# Mutating a nanobody against a bacterial Fido domain-containing protein

Target, a bacterial Fido domain-containing protein: MKYMTAEQVLFIHARIIDESGGAHGVREVGLLKSAIGRPQATFDKRDLYHDVWHKAAALMESLIGNRPFIDGNKRTSLASAALFLRRNGFRLNSEQQGIESFTLDMALKKISIEDAAAWLKQQAVRSE

Starting nanobody, numbered sequentially along the chain: EVQLVESGGGLVQAGGSLRLSCVASGITISDDTLAWYRQPPGNERDWVATIEGSSTKYADSVKGRFTVSRDNAKNTLYLQMNSLEPEDTATYYCWDLEENIWGQGTLVTVSS

Structure prediction before any mutation:
């Protein structure tokens, strides 16, 4: 399993702000590190998030919920999960139909991590 | 063993030009997002330029002077640096976003 790093997420965030507007900056570094680490969380020596889909969903939820950046937390969460999936052999097109409402539903807590994992699994394709 | 190797650095007078190369091995960079960073002596690493597909972006301090490009057949990233200034003095690094791999760096010194 290849996990995201702070450097990758910071780069993604800066790119998103440059393209879409908003303020640059990290609101709280500890919240960023916590969100990035969430997919690796364990309890009783077992992964809390047991596959690539649950790990991607956990990454998104944690970036959205922790709000480590001044702006662009939702957009950064989606792009970070897409790169996480790509690093692990799956492709999620950021222009995919329904992806905006999926991301918003996660931000509004209208769907669970289980539902988010199922949606990501359904929409992703194996990388060529 | 995945590697990025920068070359083309050196000493140049202000107003001069250099072309940096970053050759990749162990990976194919054709679909990746690639970036140049630089680290001035005694300072933090600063973003310089990014290329993703045909899209390019530049830090304000280098716009109009630097051009990033890619030759996928040679698996090589380039940085053309024109109108160099002393503040461009730094070690220049290439970076692959998707692989999270850095090169070893190439030193550029711009004298007045």
């Amino acid at each position: 399993m290849k996990y995201m790093t702070a450097e990758q997420v910071l780069f993604i965030h800066a790119r998103i702000i440059d393209e879409s507007g908003g303020a640059h900056g990290v609101r709280e570094v500890g919240l960023l590190k916590s969100a990035i680490g969430r997919p690796q969380a364990t309890f009783d020596k077992r992964d809390l998030y047991h596959d690539v889909w649950h790990k991607a969903a956990a990454l998104m939820e944690s970036l959205i919920g922790n709000r480590p950046f001044i702006d662009g937390n939702k957009r950064t969460s989606l792009a970070s999960a897409a790169l996480f999936l790509r690093r692990n052999g799956f492709r999620l097109n950021s222009e995919q139909q329904g992806i905006e409402s999926f991301t918003l539903d996660m931000a509004l807590k209208k769907i669970s991590i289980e539902d988010a994992a199922a949606w990501l699994k359904q929409q992703a394709v194996r990388s060529e | 063993e995945v590697q990025l190797v920068e070359s083309g650095g050196g000493l140049v007078q202000a107003g001069g030009s250099l072309r940096l190369s970053c050759v990749a091995s162990g990976i194919t960079i054709s679909d990746d997002t690639l970036a140049w960073y630089r680290q001035p002596p005694g300072n933090e690493r600063d973003w310089v330029a990014t290329i993703e597909g045909s899209s390019t972006k530049y830090a304000d301090s280098v716009k109009g002077r630097f051009t990033v490009s890619r030759d996928n057949a040679k698996n090589t990233l380039y940085l053309q640096m024109n109108s160099l200034e002393p503040e461009d003095t730094a070690t220049y690094y290439c970076w692959d976003l998707e692989e999270n791999i850095w090169g070893q760096g190439t030193l550029v010194t711009v004298s007045s």

All structures and outcomes here are computed predictions, and none has been tested by experiment.

## Step 1: T33Q and E98N

Q: Is predicted binding worse or better with T33Q and E98N?

A: Worse. The mutations lengthen a polar side chain in the nanobody's CDR1 and remove a negative charge from CDR3. Neither the starting design nor this variant has a reliable placement on the target, so contacts cannot explain the result. The starting design remains the parent sequence.

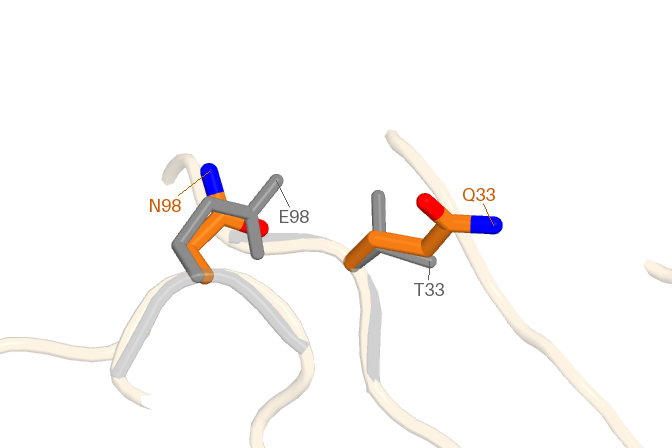
T33Q and E98N, with the old binder laid onto the new pose, old side chains gray and new ones orange; target residues, blue in close-ups, are too distant to be drawn. These views use one predicted model apiece and draw its polar contacts as dashes; the discussion ignores those that don't recur across predictions.

## Step 2: L97A and E98Q

Q: If L97A and E98Q were the only differences from the parent sequence, would predicted binding remain the same?

A: No, it would decrease. CDR3 loses most of a hydrophobic side chain and the charge beside it. The binding position stays uncertain, and the pair is dropped.

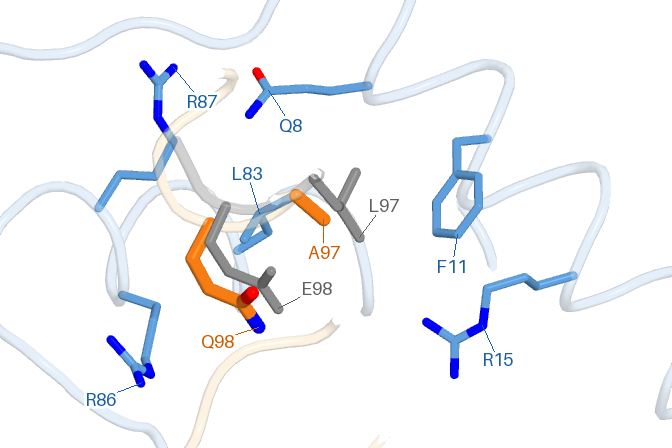
E98Q and L97A with target residues Q8, F11, R15, L83, R86 and R87.

## Step 3: D31E and L97I

Q: Judge the D31E, L97I variant: does predicted binding drop?

A: Yes, it drops. Both mutations are conservative, lengthening an acid in CDR1 and moving a side-chain branch in CDR3. There are no dependable contacts to interpret, and neither is kept.

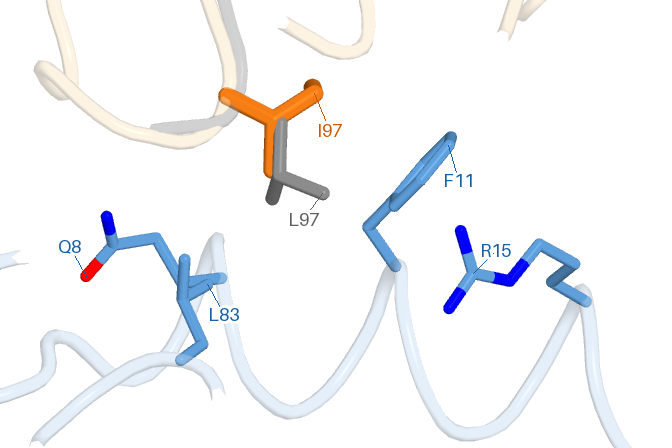
L97I with target residues Q8, F11, R15 and L83.

## Step 4: E99D

Q: Is predicted binding worse or better with E99D?

A: Worse. This CDR3 acid keeps its charge but loses some reach. The nanobody still has no clear placement, and the parent sequence stands.

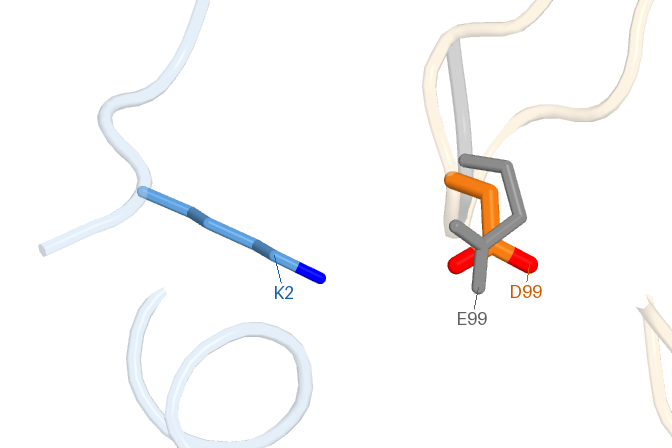
E99D with target residue K2.

## Step 5: L97R

Q: With L97R as the only difference, would predicted binding remain the same?

A: No, it would decrease. A long, positively charged side chain replaces a hydrophobic one in CDR3. No trustworthy interface emerges, so L97 stays.

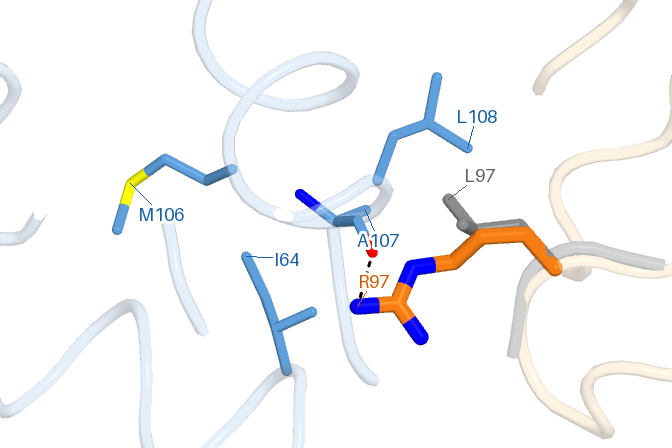
L97R with target residues I64, M106, A107 and L108, the old binder laid onto the new pose.

## Step 6: W95D

Q: Judge the W95D variant: does predicted binding drop?

A: Yes, it drops. A small acid replaces the broad aromatic surface at the start of CDR3. The docking remains unresolved, and the mutation is discarded.

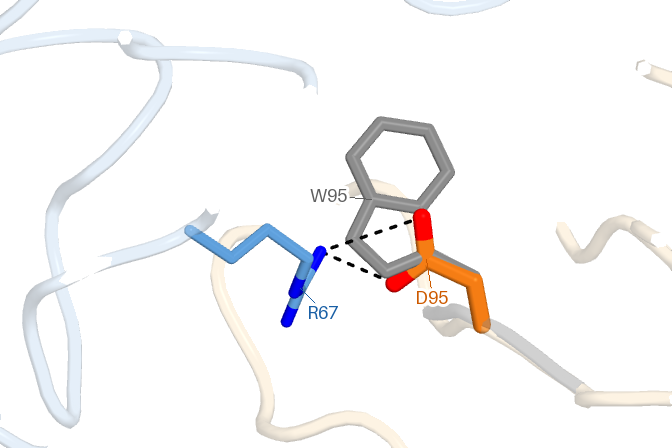
W95D with target residue R67, the old binder laid onto the new pose.

## Step 7: W95H

Q: Is predicted binding worse or better with W95H?

A: Worse. Histidine retains an aromatic ring but is smaller and more polar. Taken with step 6, this suggests that tryptophan's size or hydrophobicity matters, though no reliable contacts confirm it. W95 stays.

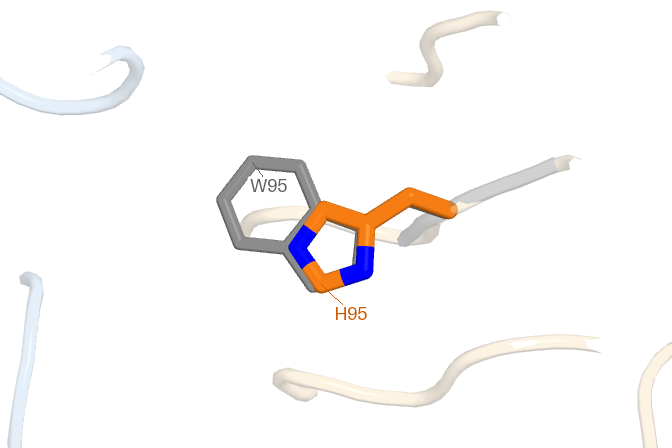
W95H, with the old binder laid onto the new pose and no target residue near enough to draw.

## Step 8: T33I and E99D

Q: If only T33I and E99D differed from the parent sequence, would predicted binding remain the same?

A: No, it would decrease. Isoleucine keeps threonine's branching in CDR1 but lacks its hydroxyl. The pose is still doubtful, and E99D already fares worse alone, so T33I cannot be judged separately. Both are dropped.

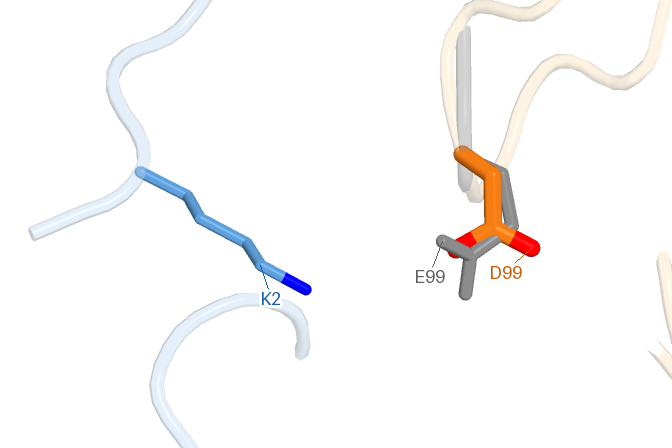
E99D with target residue K2.

## Step 9: T33L

Q: Judge the T33L variant: does predicted binding drop?

A: Yes, it drops. A larger, hydrophobic side chain at this CDR1 position does not settle the nanobody onto the target. The starting design is still the parent sequence.

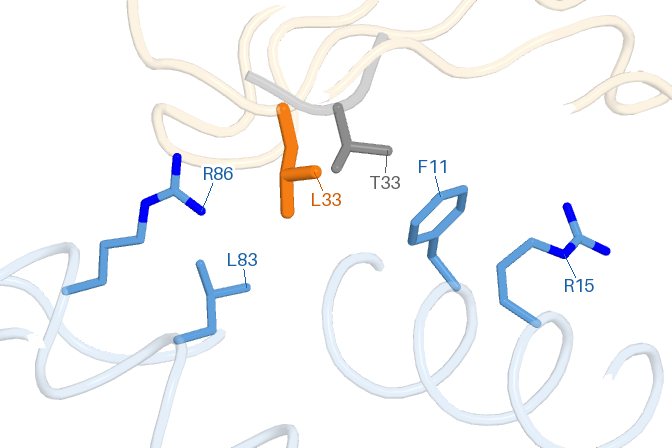
T33L with target residues F11, R15, L83 and R86.

## Step 10: L97T and E98K

Q: Is predicted binding worse or better with L97T and E98K?

A: Worse. In CDR3, position 97 becomes smaller and polar while position 98 reverses its charge. With no credible pose, the cause is unclear, and neither mutation is kept.

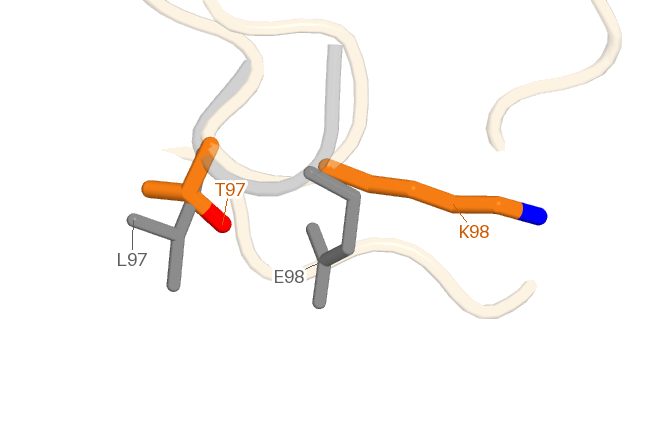
E98K and L97T, with the old binder laid onto the new pose and no target residue near enough to draw.

## Step 11: T50S

Q: If T50S were the only difference, would predicted binding remain the same?

A: No, it would increase. The nanobody now takes a defined position, with S50 in CDR2 resting against the target's F11, a helix residue. Serine is threonine without a methyl group, so the smaller side chain may leave room for that aromatic ring, though there is no reliable earlier pose to compare. T50S joins the parent sequence.

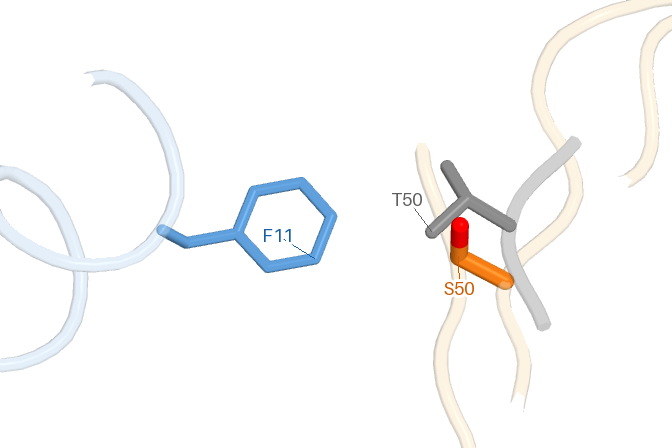
T50S with target residue F11.

## Step 12: E98F

Q: Judge the E98F variant: does predicted binding drop?

A: No, it climbs sharply. In CDR3, E98 lies against the target's L83 and R86 and forms a salt bridge with R86. F98 instead lies against R86 and R87, keeping the backbone hydrogen bond to R87. The nanobody's D32 also loses its salt bridge to R86, while its N100 gains a hydrogen bond to the target's T5.

An aromatic ring can cover an arginine's flat charged group and hydrocarbon stem, which plausibly suits this patch better than pairing charges. E98F is carried forward.

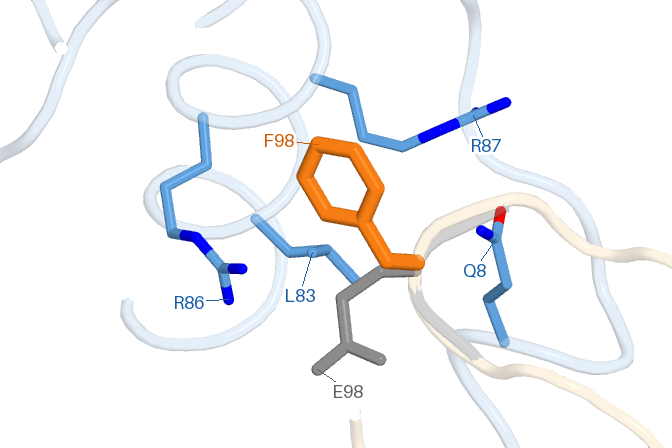
E98F with target residues Q8, L83, R86 and R87.

## Step 13: E52K and E99D

Q: Is predicted binding worse or better with E52K and E99D?

A: Better. Position 52, in CDR2, has no consistent contact with the target as either residue. In CDR3, E99 forms a salt bridge with the target's K2, whereas the shorter D99 only grazes K2, Q8 and R87.

These contacts do not explain the gain. E99D alone fares worse in step 4, but on a different parent sequence, so neither mutation can take the credit. Both are kept.

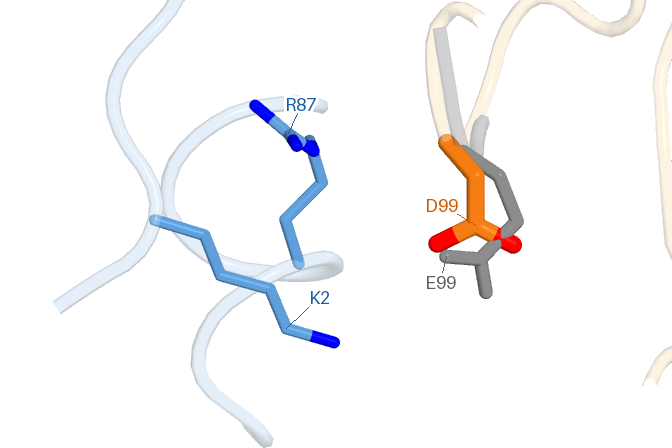
E99D with target residues K2 and R87.

## Step 14: K57L and N100D

Q: If K57L and N100D were the only differences, would predicted binding remain the same?

A: No, it would increase. In CDR2, K57 only brushes the target's E19, while L57 nestles against both R15 and E19. Leucine may suit their hydrocarbon stems while avoiding a positive charge beside R15.

In CDR3, D100 keeps N100's hydrogen bond to the target's T5 and its contacts with T5 and Q8, and adds E7. The nanobody's A35 also comes to rest on the target's F11. The mutations' contributions cannot be separated, and both enter the parent sequence.

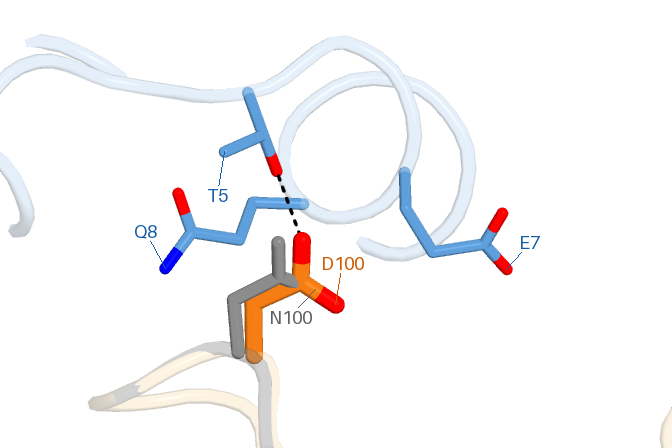
N100D with target residues T5, E7 and Q8.

## Step 15: W95L and D100H

Q: Judge the W95L, D100H variant: does predicted binding drop?

A: Yes, it drops steeply. In the parent sequence, W95 spans the target's E7, Q8 and F11, and D100 hydrogen-bonds to T5. The variant has no reliable placement. Leucine may cover too little of the helix, histidine may fit poorly beside T5, or both. The pair is discarded.

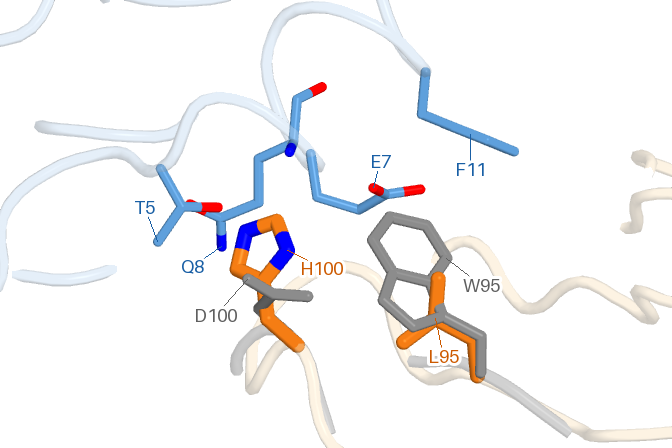
D100H and W95L with target residues T5, E7, Q8 and F11, the variant laid onto the earlier design's pose.

## Step 16: D31Q and L97R

Q: Is predicted binding worse or better with D31Q and L97R?

A: Much worse. In the parent sequence, D31 makes a backbone hydrogen bond to the target's R86. L97 makes one to Q8 and sits among Q8, F11, I12 and L83. After the mutations, the pose becomes uncertain.

A charged arginine probably suits that largely hydrophobic patch poorly, consistent with step 5, although D31Q may contribute. Neither is kept.

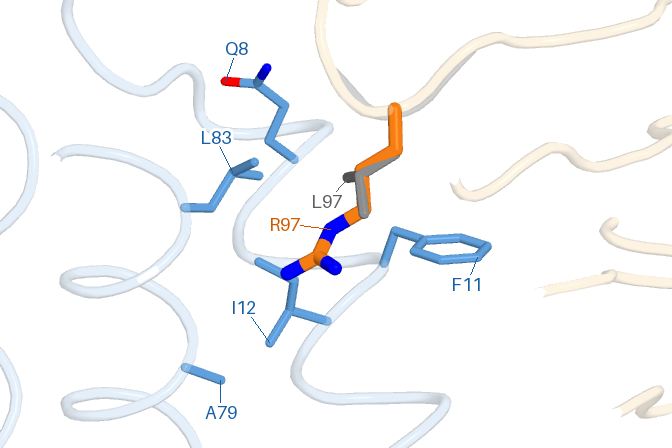
L97R with target residues Q8, F11, I12, A79 and L83, the variant laid onto the earlier design's pose.

## Step 17: F98E

Q: If F98E were the only difference, would predicted binding remain the same?

A: No, it would decrease greatly. Glutamate regains its contact with the target's L83, and the salt bridges from the nanobody's E98 and D32 to R86 return. However, position 98 no longer lies against R87 or makes its backbone hydrogen bond to Q8, and D100 loses its bond to T5.

This mirrors step 12 and suggests that the ring helps seat the rest of CDR3. F98 stays.

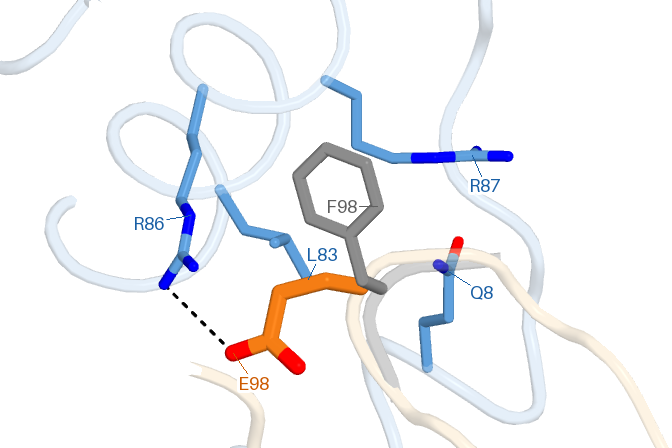
F98E with target residues Q8, L83, R86 and R87.

## Step 18: D100L

Q: Judge the D100L variant: does predicted binding drop?

A: Yes, it drops substantially. D100 hydrogen-bonds to the target's T5 and touches E7 and Q8, whereas L100 makes no lasting contact. The nanobody shifts, losing the backbone hydrogen bonds from D31 to the target's R86 and from F98 to Q8, along with W95's contact with Q8.

Unlike asparagine and aspartate, leucine has no side-chain hydrogen-bonding group, so an anchor is probably lost. D100 stays.

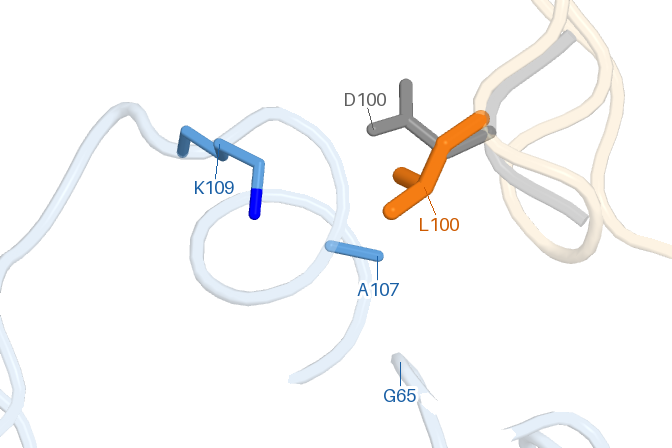
D100L with target residues G65, A107 and K109, the old binder laid onto the new pose.

## What the target wants from a binder

The best design comes from step 14 and carries T50S, E52K, K57L, E98F, E99D and N100D. It has a confidently modelled interface and is predicted to bind far better than the start.

Final nanobody: EVQLVESGGGLVQAGGSLRLSCVASGITISDDTLAWYRQPPGNERDWVASIKGSSTLYADSVKGRFTVSRDNAKNTLYLQMNSLEPEDTATYYCWDLFDDIWGQGTLVTVSS

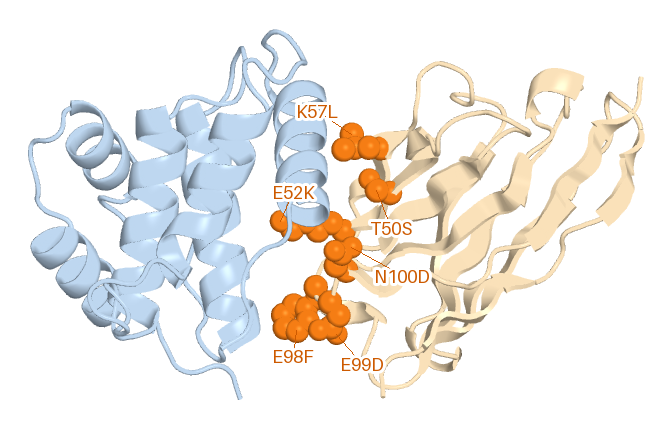
The final complex, with the target pale blue, the binder pale orange and side chains that differ from the start as orange spheres.

The predictions favor close packing around the target's F11. The nanobody surrounds it with small side chains at T33, A35 and S50, a broad aromatic at W95 and a hydrophobic L97, which also reaches I12 and L83. Nearby, L57 and framework W47 meet the target's R15, and framework W102 meets E7.

They also favor an aromatic ring at nanobody position 98, against the target's R86 and R87, and a short hydrogen-bonding side chain at position 100, facing T5 in a target loop. Backbone hydrogen bonds from the nanobody's D31, L97 and F98 to the target's Q8, R86 and R87 complete the interface.

The predictions argue against glutamate at nanobody position 98 and leucine at 100. Less firmly, they discourage shrinking W95, enlarging T33 or placing a charge at 97. Salt bridges are a poor guide here, since those to the target's R86 and K2 both disappear in steps that improve predicted binding.